Side-chain swaps in a nanobody designed against a Nocardia STAS domain

The target was a STAS domain-containing protein from Nocardia.

Target sequence: MNEPRSAILRVERRSQGSAVIVVVDGEVDLASAPLLKTGLAQARQEDPDVLVVDLTAVGFFGSAGLSLLAEASELDQRNSLRVVATGGPLRAIQLAAMDQILQVFVTVEAALGFSE

Starting nanobody, numbered sequentially along the chain: QVQLQESGGGLVQPGGSLRLSCAASGTIDDDTIMGWYRQAPGKERELVASIIGRSFAYYAESVEGRFTISRDNVKNTLYLQMNSLKPEDTAMYYCRDIMGDSWGQGTQVTVSS

Folding the sequences together gives this model.
Amino acid sequence: MNEPRSAILRVERRSQGSAVIVVVDGEVDLASAPLLKTGLAQARQEDPDVLVVDLTAVGFFGSAGLSLLAEASELDQRNSLRVVATGGPLRAIQLAAMDQILQVFVTVEAALGFSE
Amino acid sequence: QVQLQESGGGLVQPGGSLRLSCAASGTIDDDTIMGWYRQAPGKERELVASIIGRSFAYYAESVEGRFTISRDNVKNTLYLQMNSLKPEDTAMYYCRDIMGDSWGQGTQVTVSS
């Protein structure tokens, strides 16, 4: 049994139309990353038209988080994955040049409103 | 803080190949995000390739298909295999621990006939 009510990370899924939004709150490091991995896997099982990973409430976002986004991108054959990031997560994504591979937005509204 | 040392640069003809190495003084592992950068005379330093985890890699458009980044976590070494080299690849090449913000001193690659 995990530490219940860990203040390190909370991962919540929300549905909005045909989109699933994975809301991440807290810090993503090696210890907490499995919670995010599970949340992403559960969201993908719903086979949404758009899968949003909302990192706007994330403070620390380290290499373990970037690795999960990389894995999610590799699994995303329908180009449904969209990442919403500001602050620390955005800087980490940009440092690793993942913004050249991922669809990155600064608001959930932008991620849901843009289609190509 | 990890100390980084590049090697393997040199003078090579267009179309040739080089393999750069970056030795790290500390542990680099799948959680260490590593990259190669280059800086040509009169230009800004640019990211050439980065590696996340064991094999997930980003490449700049100008080197895609010609360069391969890899790592050996047992030897604590990052590699850049550079094939089909062009004169515009001439630059000082730097190894970086991206999240730790550590840089090597660089190794010169010169592609010239």

All structures and outcomes here were computed, and none reflects a measured affinity.

Step 1. Swapping Y to V at position 58 in CDR2 and R to W at position 96 in CDR3 was predicted to be neutral. Binder Y58 had lain against target A97, Q100 and I101, whereas the shorter valine reached only A97. Tryptophan, like arginine, merely grazed target L95. The starting design remained the incumbent.

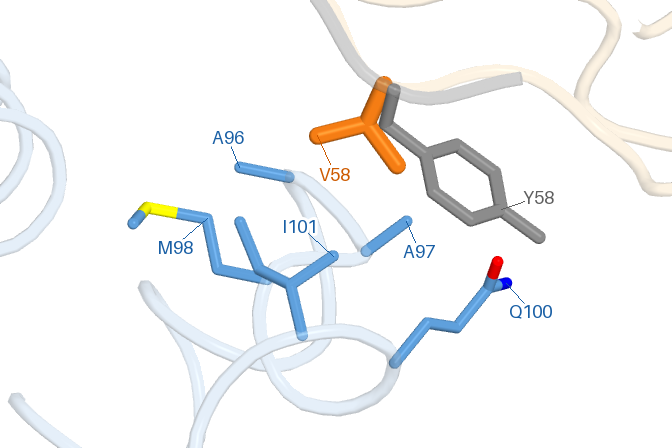
The Y to V swap at position 58 near target A97, Q100 and I101, with the old side chain gray, the new one orange and target residues blue. In every panel, a dashed line is a polar contact in that particular model; the text follows the consensus of the predictions, so the two can differ.

Step 2. Predicted binding was improved by D to I at position 31 in CDR1. The aspartate residue had made a backbone hydrogen bond to target S63, while isoleucine held no lasting contact, and binder Y58 also lost target I101. These contacts did not explain the gain. The variant became the incumbent.

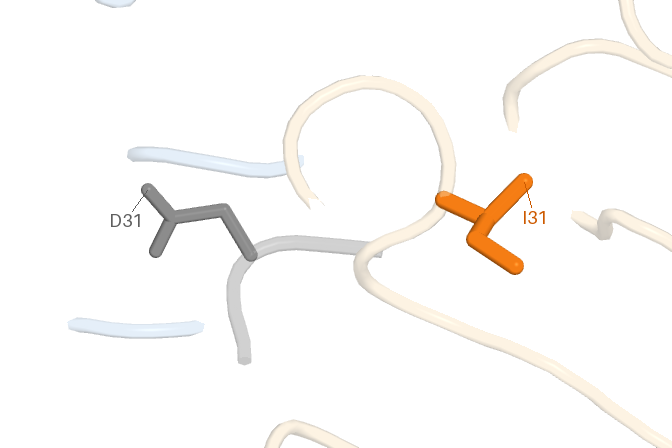
The D to I swap at position 31, with the old binder laid onto the new pose.

Step 3. M to W at position 99 in CDR3 was predicted to be strongly deleterious. Methionine had fitted against target G62, S63 and L66, but the variant could not be placed reliably. A rigid indole may have been too bulky for a spot that suited a flexible chain. Methionine was kept.

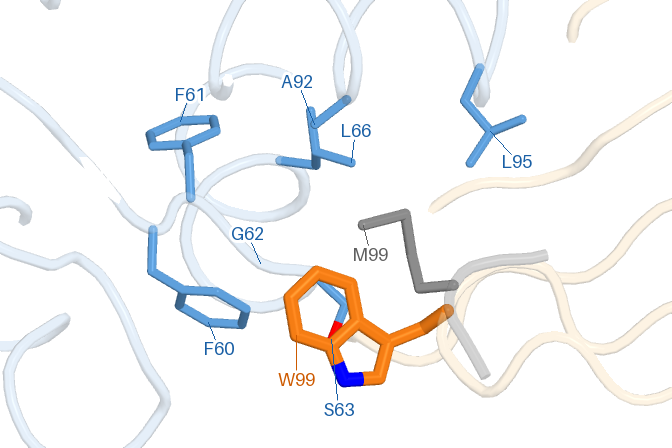
The M to W swap at position 99, laid onto the earlier pose near target G62, S63 and L66.

Step 4. T to N at position 32 in CDR1 was expected to hurt badly and was rejected. Threonine had no persistent target contact, yet the modelled complex became uncertain without it. Its branched side chain may have helped shape the loop.

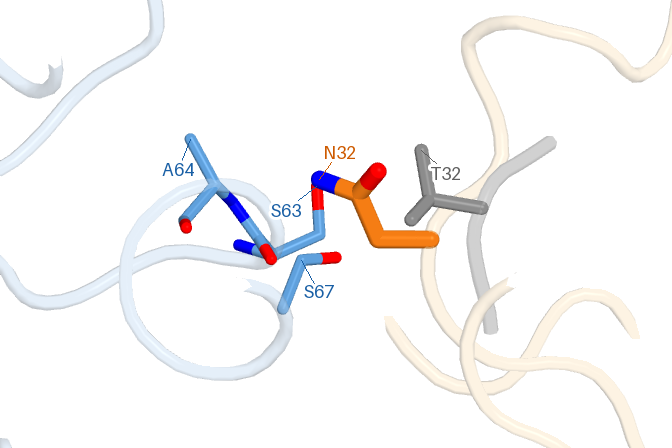
The T to N swap at position 32, laid onto the earlier pose near target S63, A64 and S67.

Step 5. Pairing T to R at position 32 with S to Q at position 55 in CDR2 greatly reduced predicted binding. Binder S55 had only brushed target E74, and the longer side chains yielded no dependable binding mode. The result echoed the earlier loss of T32, although either swap could have been responsible. Neither was kept.

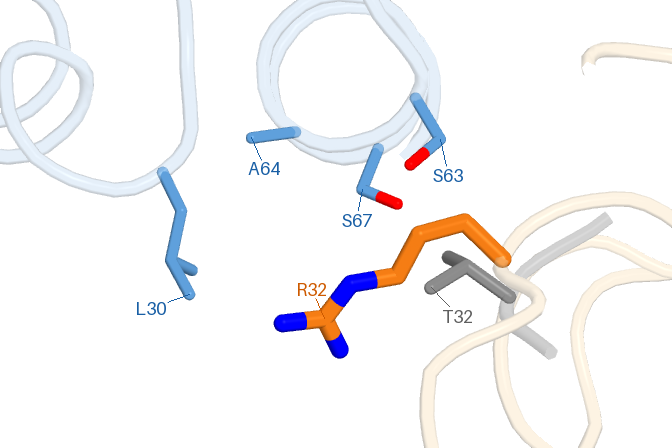
The T to R swap at position 32 near target L30, S63, A64 and S67.

Step 6. Y to S at position 58 was predicted to be highly damaging and was discarded. Tyrosine had covered target A97 and Q100, and the serine variant had no well-defined placement. Since valine had been tolerated in step 1, albeit in a different background, the position probably needed some nonpolar surface more than a ring.

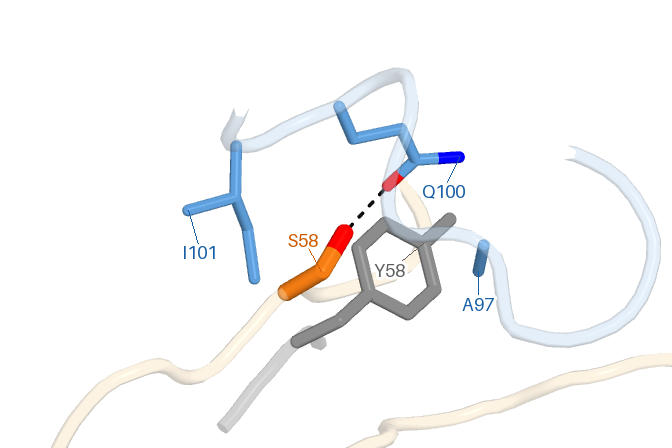
The Y to S swap at position 58 near target A97, Q100 and I101.

Step 7. G to Y at position 53 in CDR2 was predicted to be beneficial. Glycine had made no stable contact, whereas tyrosine lay along the target helix at S67, A70 and E71. Binder Y58 regained target I101, while binder I52 lost S67 and binder M99 lost G62 and S63. The newly covered helix surface apparently outweighed those losses, and Y53 entered the incumbent.

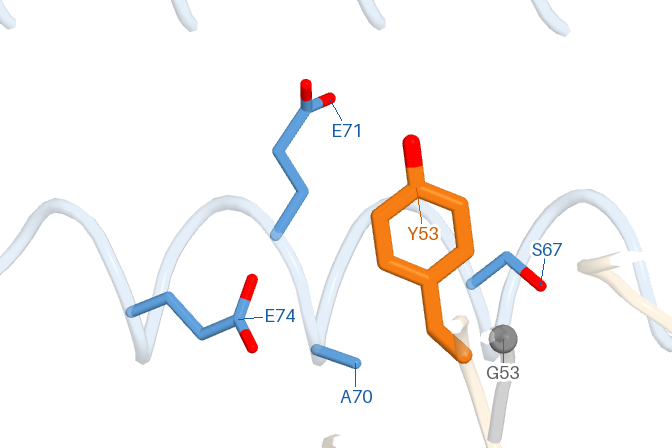
The G to Y swap at position 53 near target S67, A70, E71 and E74.

Step 8. Predicted binding fell sharply with I to M at position 33 in CDR1. Isoleucine had touched target S63, L66 and A96, and methionine left the complex poorly defined. The longer chain may have crowded this central spot. The incumbent stood.

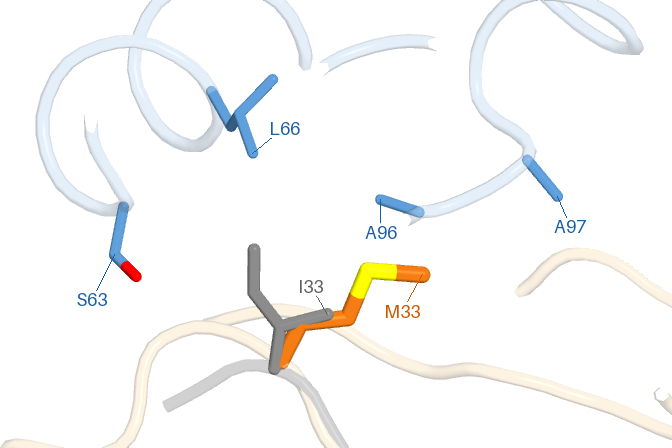
The I to M swap at position 33, laid onto the earlier pose near target S63, L66 and A96.

Step 9. F to V at position 56 in CDR2 was predicted to be severely deleterious. The phenyl ring had spanned target A70, S73, E74 and I101, and no credible arrangement emerged with valine. Though also hydrophobic, valine was probably too short to bridge these helical segments. Phenylalanine stayed.

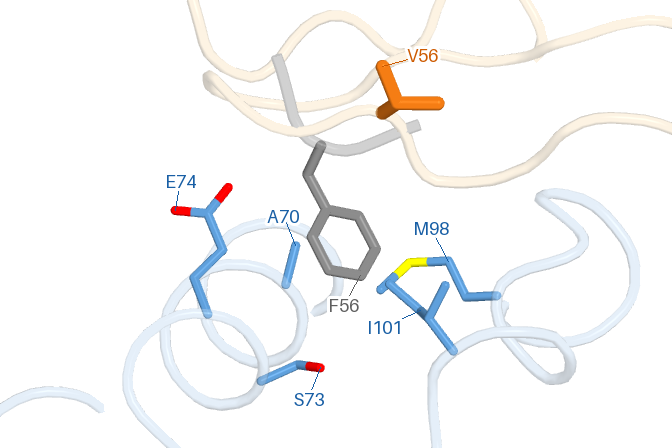
The F to V swap at position 56 near target A70, S73, E74 and I101.

Step 10. Together, Y to L at position 53 and F to I at position 56 were expected to hurt greatly. Binder L53 kept target E71 but lost S67 and A70, and binder I56 kept A70 and E74 but lost S73 and I101. A new contact between binder I52 and target A70 did not compensate. The aliphatic pair seemed to cover too little surface, though their separate effects were unresolved, and both were dropped.

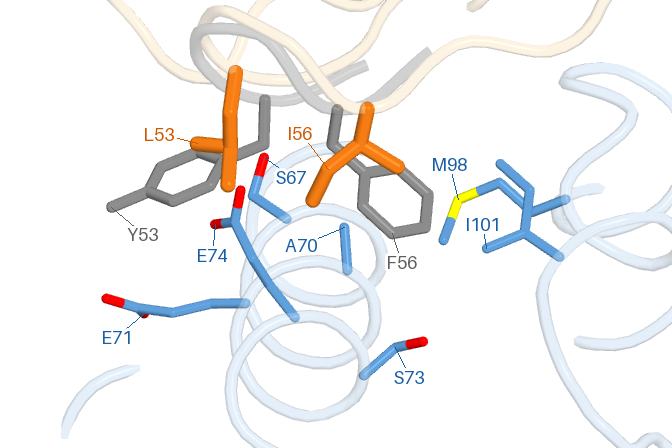
The Y to L swap at position 53 and F to I at position 56, near target S67, A70, E71, S73, E74 and I101.

Step 11. Y to F at position 53 was predicted to be very damaging. Removing only the hydroxyl from the ring that rested on target S67, A70 and E71 made the placement unreliable. A ring here may have needed a polar tip beside the acidic E71, although the incumbent showed no hydrogen bond there. Tyrosine was retained.

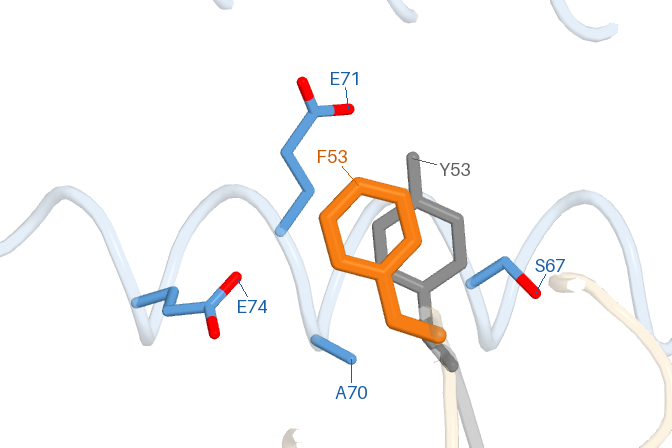
The Y to F swap at position 53 near target S67, A70, E71 and E74.

Step 12. With A to L at position 57 in CDR2, predicted binding was much reduced. Alanine had made only glancing contact with target I101, and leucine gave no convincing complex. Its bulk may have disturbed the loop between binder F56 and Y58. The swap was rejected.

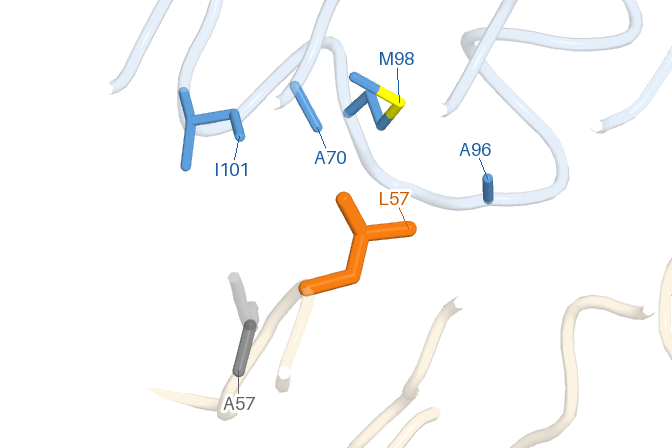
The A to L swap at position 57 near target A96, M98 and I101.

Step 13. I to V at position 52 in CDR2 was predicted to be advantageous and was adopted. Isoleucine had contacted target L66 and M98, while valine contacted A70 and M98. Binder D30 gained a backbone hydrogen bond to target S67, and binder Y53 formed a hydrogen bond to E71 and reached E74. Meanwhile, binder Y53, F56 and Y58 lost target S67, E74 and I101, respectively. Trimming a methyl group may have let the loops settle more favorably against the helix.

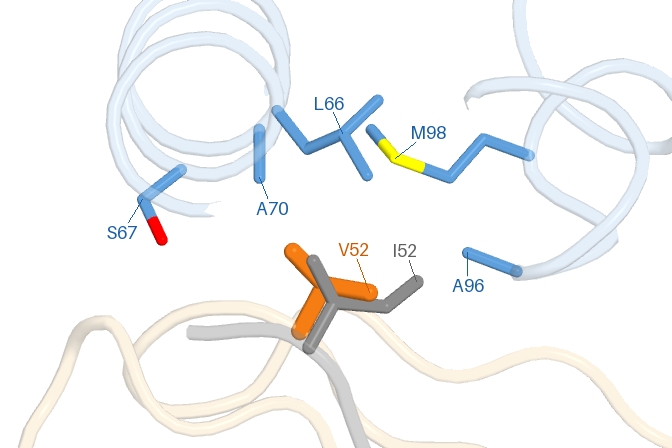
The I to V swap at position 52 near target L66, A70 and M98.

Step 14. I to L at position 31 with R to F at position 96 was predicted to be strongly deleterious. Binder I31 had by then come to rest on target S67, and binder R96 still only skimmed L95. The variant had no trustworthy placement, which these peripheral contacts did not readily explain, and neither swap could be singled out. The incumbent was unchanged.

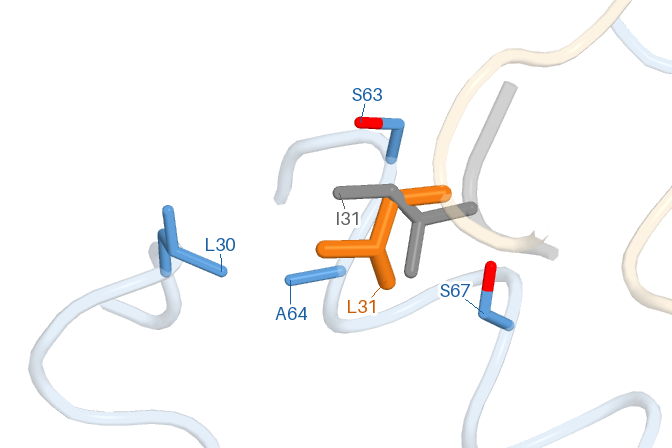
The I to L swap at position 31 near target L30, S63, A64 and S67.

Step 15. I to D at position 31 with I to A at position 33 was expected to help, and the pair was carried forward. In place of isoleucine's packing on target S67, the restored D31 made a hydrogen bond to S67 and a backbone hydrogen bond to S63. Alanine gave up the contacts of I33 with target S63 and L66, but binder V52 gained L66, Y53 regained S67 and I98 gained A96. The smaller residue may have allowed closer seating, though neither swap was isolated. Given step 2, the value of aspartate appeared to depend on its surroundings.

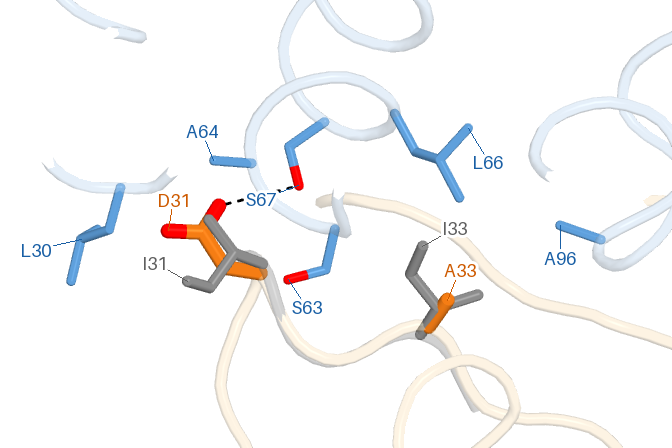
The I to D swap at position 31 and I to A at position 33, near target S63, L66, S67 and A96.

Step 16. Predicted binding was greatly reduced by V to T at position 52 with Y to W at position 53. Valine had sat on the nonpolar target residues L66, A70 and M98, and tyrosine had run along S67, A70, E71 and E74, hydrogen bonding to E71. The variant could not be positioned with any certainty. A hydroxyl on the nonpolar patch or a larger ring without tyrosine's hydroxyl could each have been at fault. Both swaps were discarded.

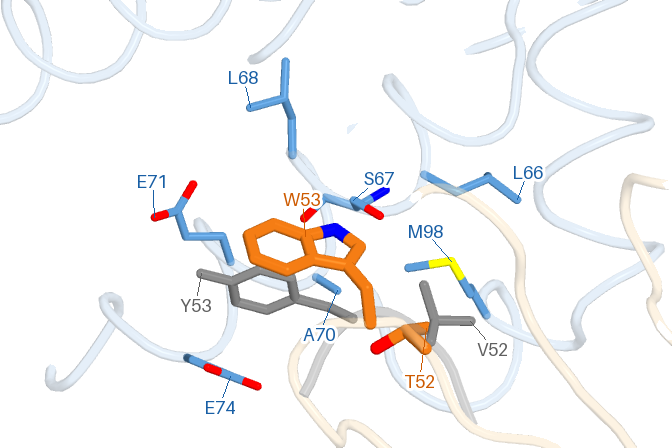
The V to T swap at position 52 and Y to W at position 53, laid onto the earlier pose near target L66, A70, E71 and M98.

Step 17. F to Y at position 56 was predicted to be damaging. Tyrosine kept target A70, S73, M98 and I101, added E74 and hydrogen bonded to S73, but lost L102. Binder V52 also lost target A70, and binder S55 lost a hydrogen bond to E74. The hydroxyl probably shifted the ring within a largely nonpolar site, costing more than the new bond returned. F56 was kept.

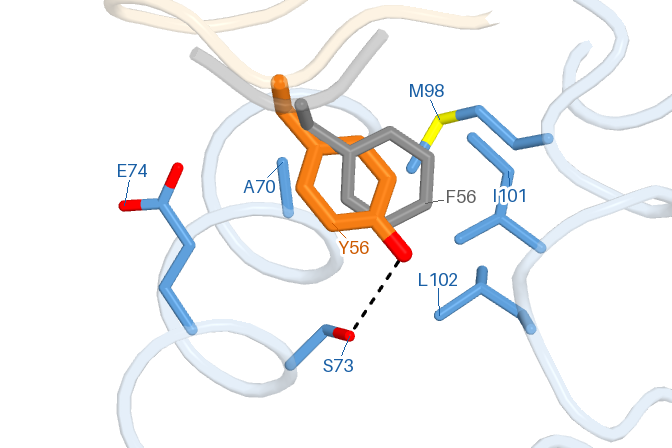
The F to Y swap at position 56 near target S73, E74, M98, I101 and L102.

Step 18. A to T at position 57 left predicted binding essentially unchanged. Both residues lay at the fringe of target I101. Set against leucine in step 12, this suggested room for a small side chain but little to gain from one. The incumbent kept alanine.

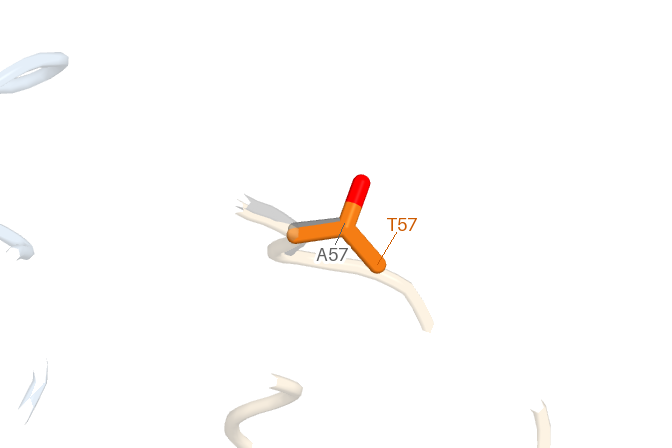
The A to T swap at position 57.

Step 19. V to A at position 52 with F to L at position 56 was expected to hurt severely. Valine had covered target L66, A70 and M98, and phenylalanine A70, S73, M98, I101 and L102. Shrinking both left no reliable complex, presumably because their shared hydrophobic patch was underfilled. Their individual effects were not separated, and neither was adopted.

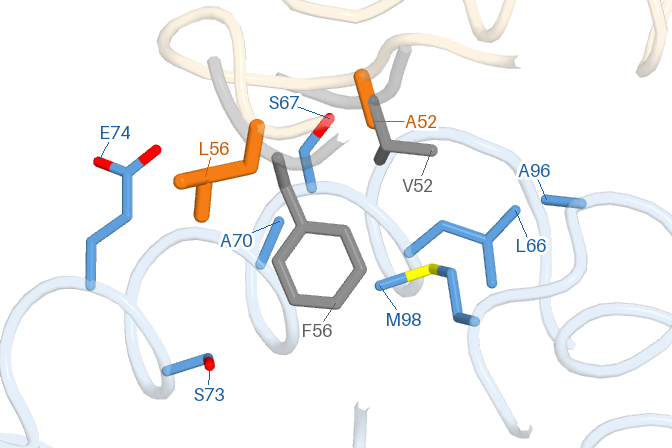
The V to A swap at position 52 and F to L at position 56, laid onto the earlier pose near target L66, A70, S73 and M98.

The best design was the incumbent from step 15, with far better predicted binding than the start and a confidently modelled interface. Its net swaps were I to A at position 33, I to V at position 52 and G to Y at position 53.

Final sequence: QVQLQESGGGLVQPGGSLRLSCAASGTIDDDTAMGWYRQAPGKERELVASIVYRSFAYYAESVEGRFTISRDNVKNTLYLQMNSLKPEDTAMYYCRDIMGDSWGQGTQVTVSS

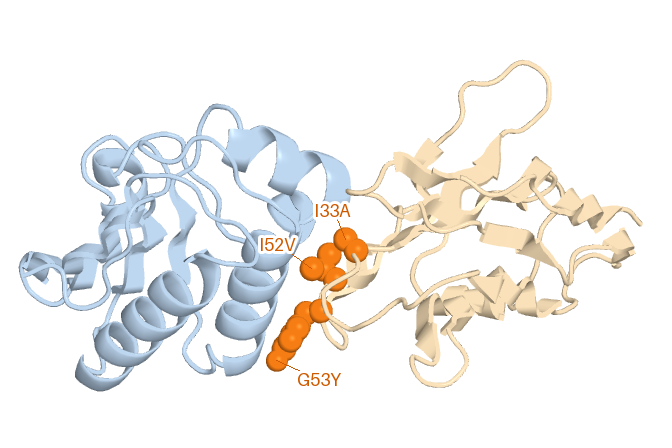
The whole final complex, with the target pale blue, the binder pale orange and side chains that differ from the start as orange spheres.

The predictions favored a binder whose CDR2 closely fitted the target's nonpolar patch: compact valine at position 52 over L66, A70 and M98, and phenylalanine at 56 reaching I101 and L102. They favored tyrosine at 53, hydrogen bonded to target E71, and some nonpolar bulk at 58 against A97. In CDR3, binder I98 covered target L95 and A96, while flexible M99 met S63, L66 and A92. Polar contacts completed the interface, linking binder D30 and D31 to target S67, D31 to S63, S50 to the A96 backbone and S55 to E74. Alanine at 33 was favored in combination with D31.

The predictions argued against replacing T32, placing methionine at 33, leucine at 57 or tryptophan at 99, and reducing position 58 to serine. They also disfavored aliphatic residues at 56, adding a hydroxyl to that ring, and removing the hydroxyl from Y53.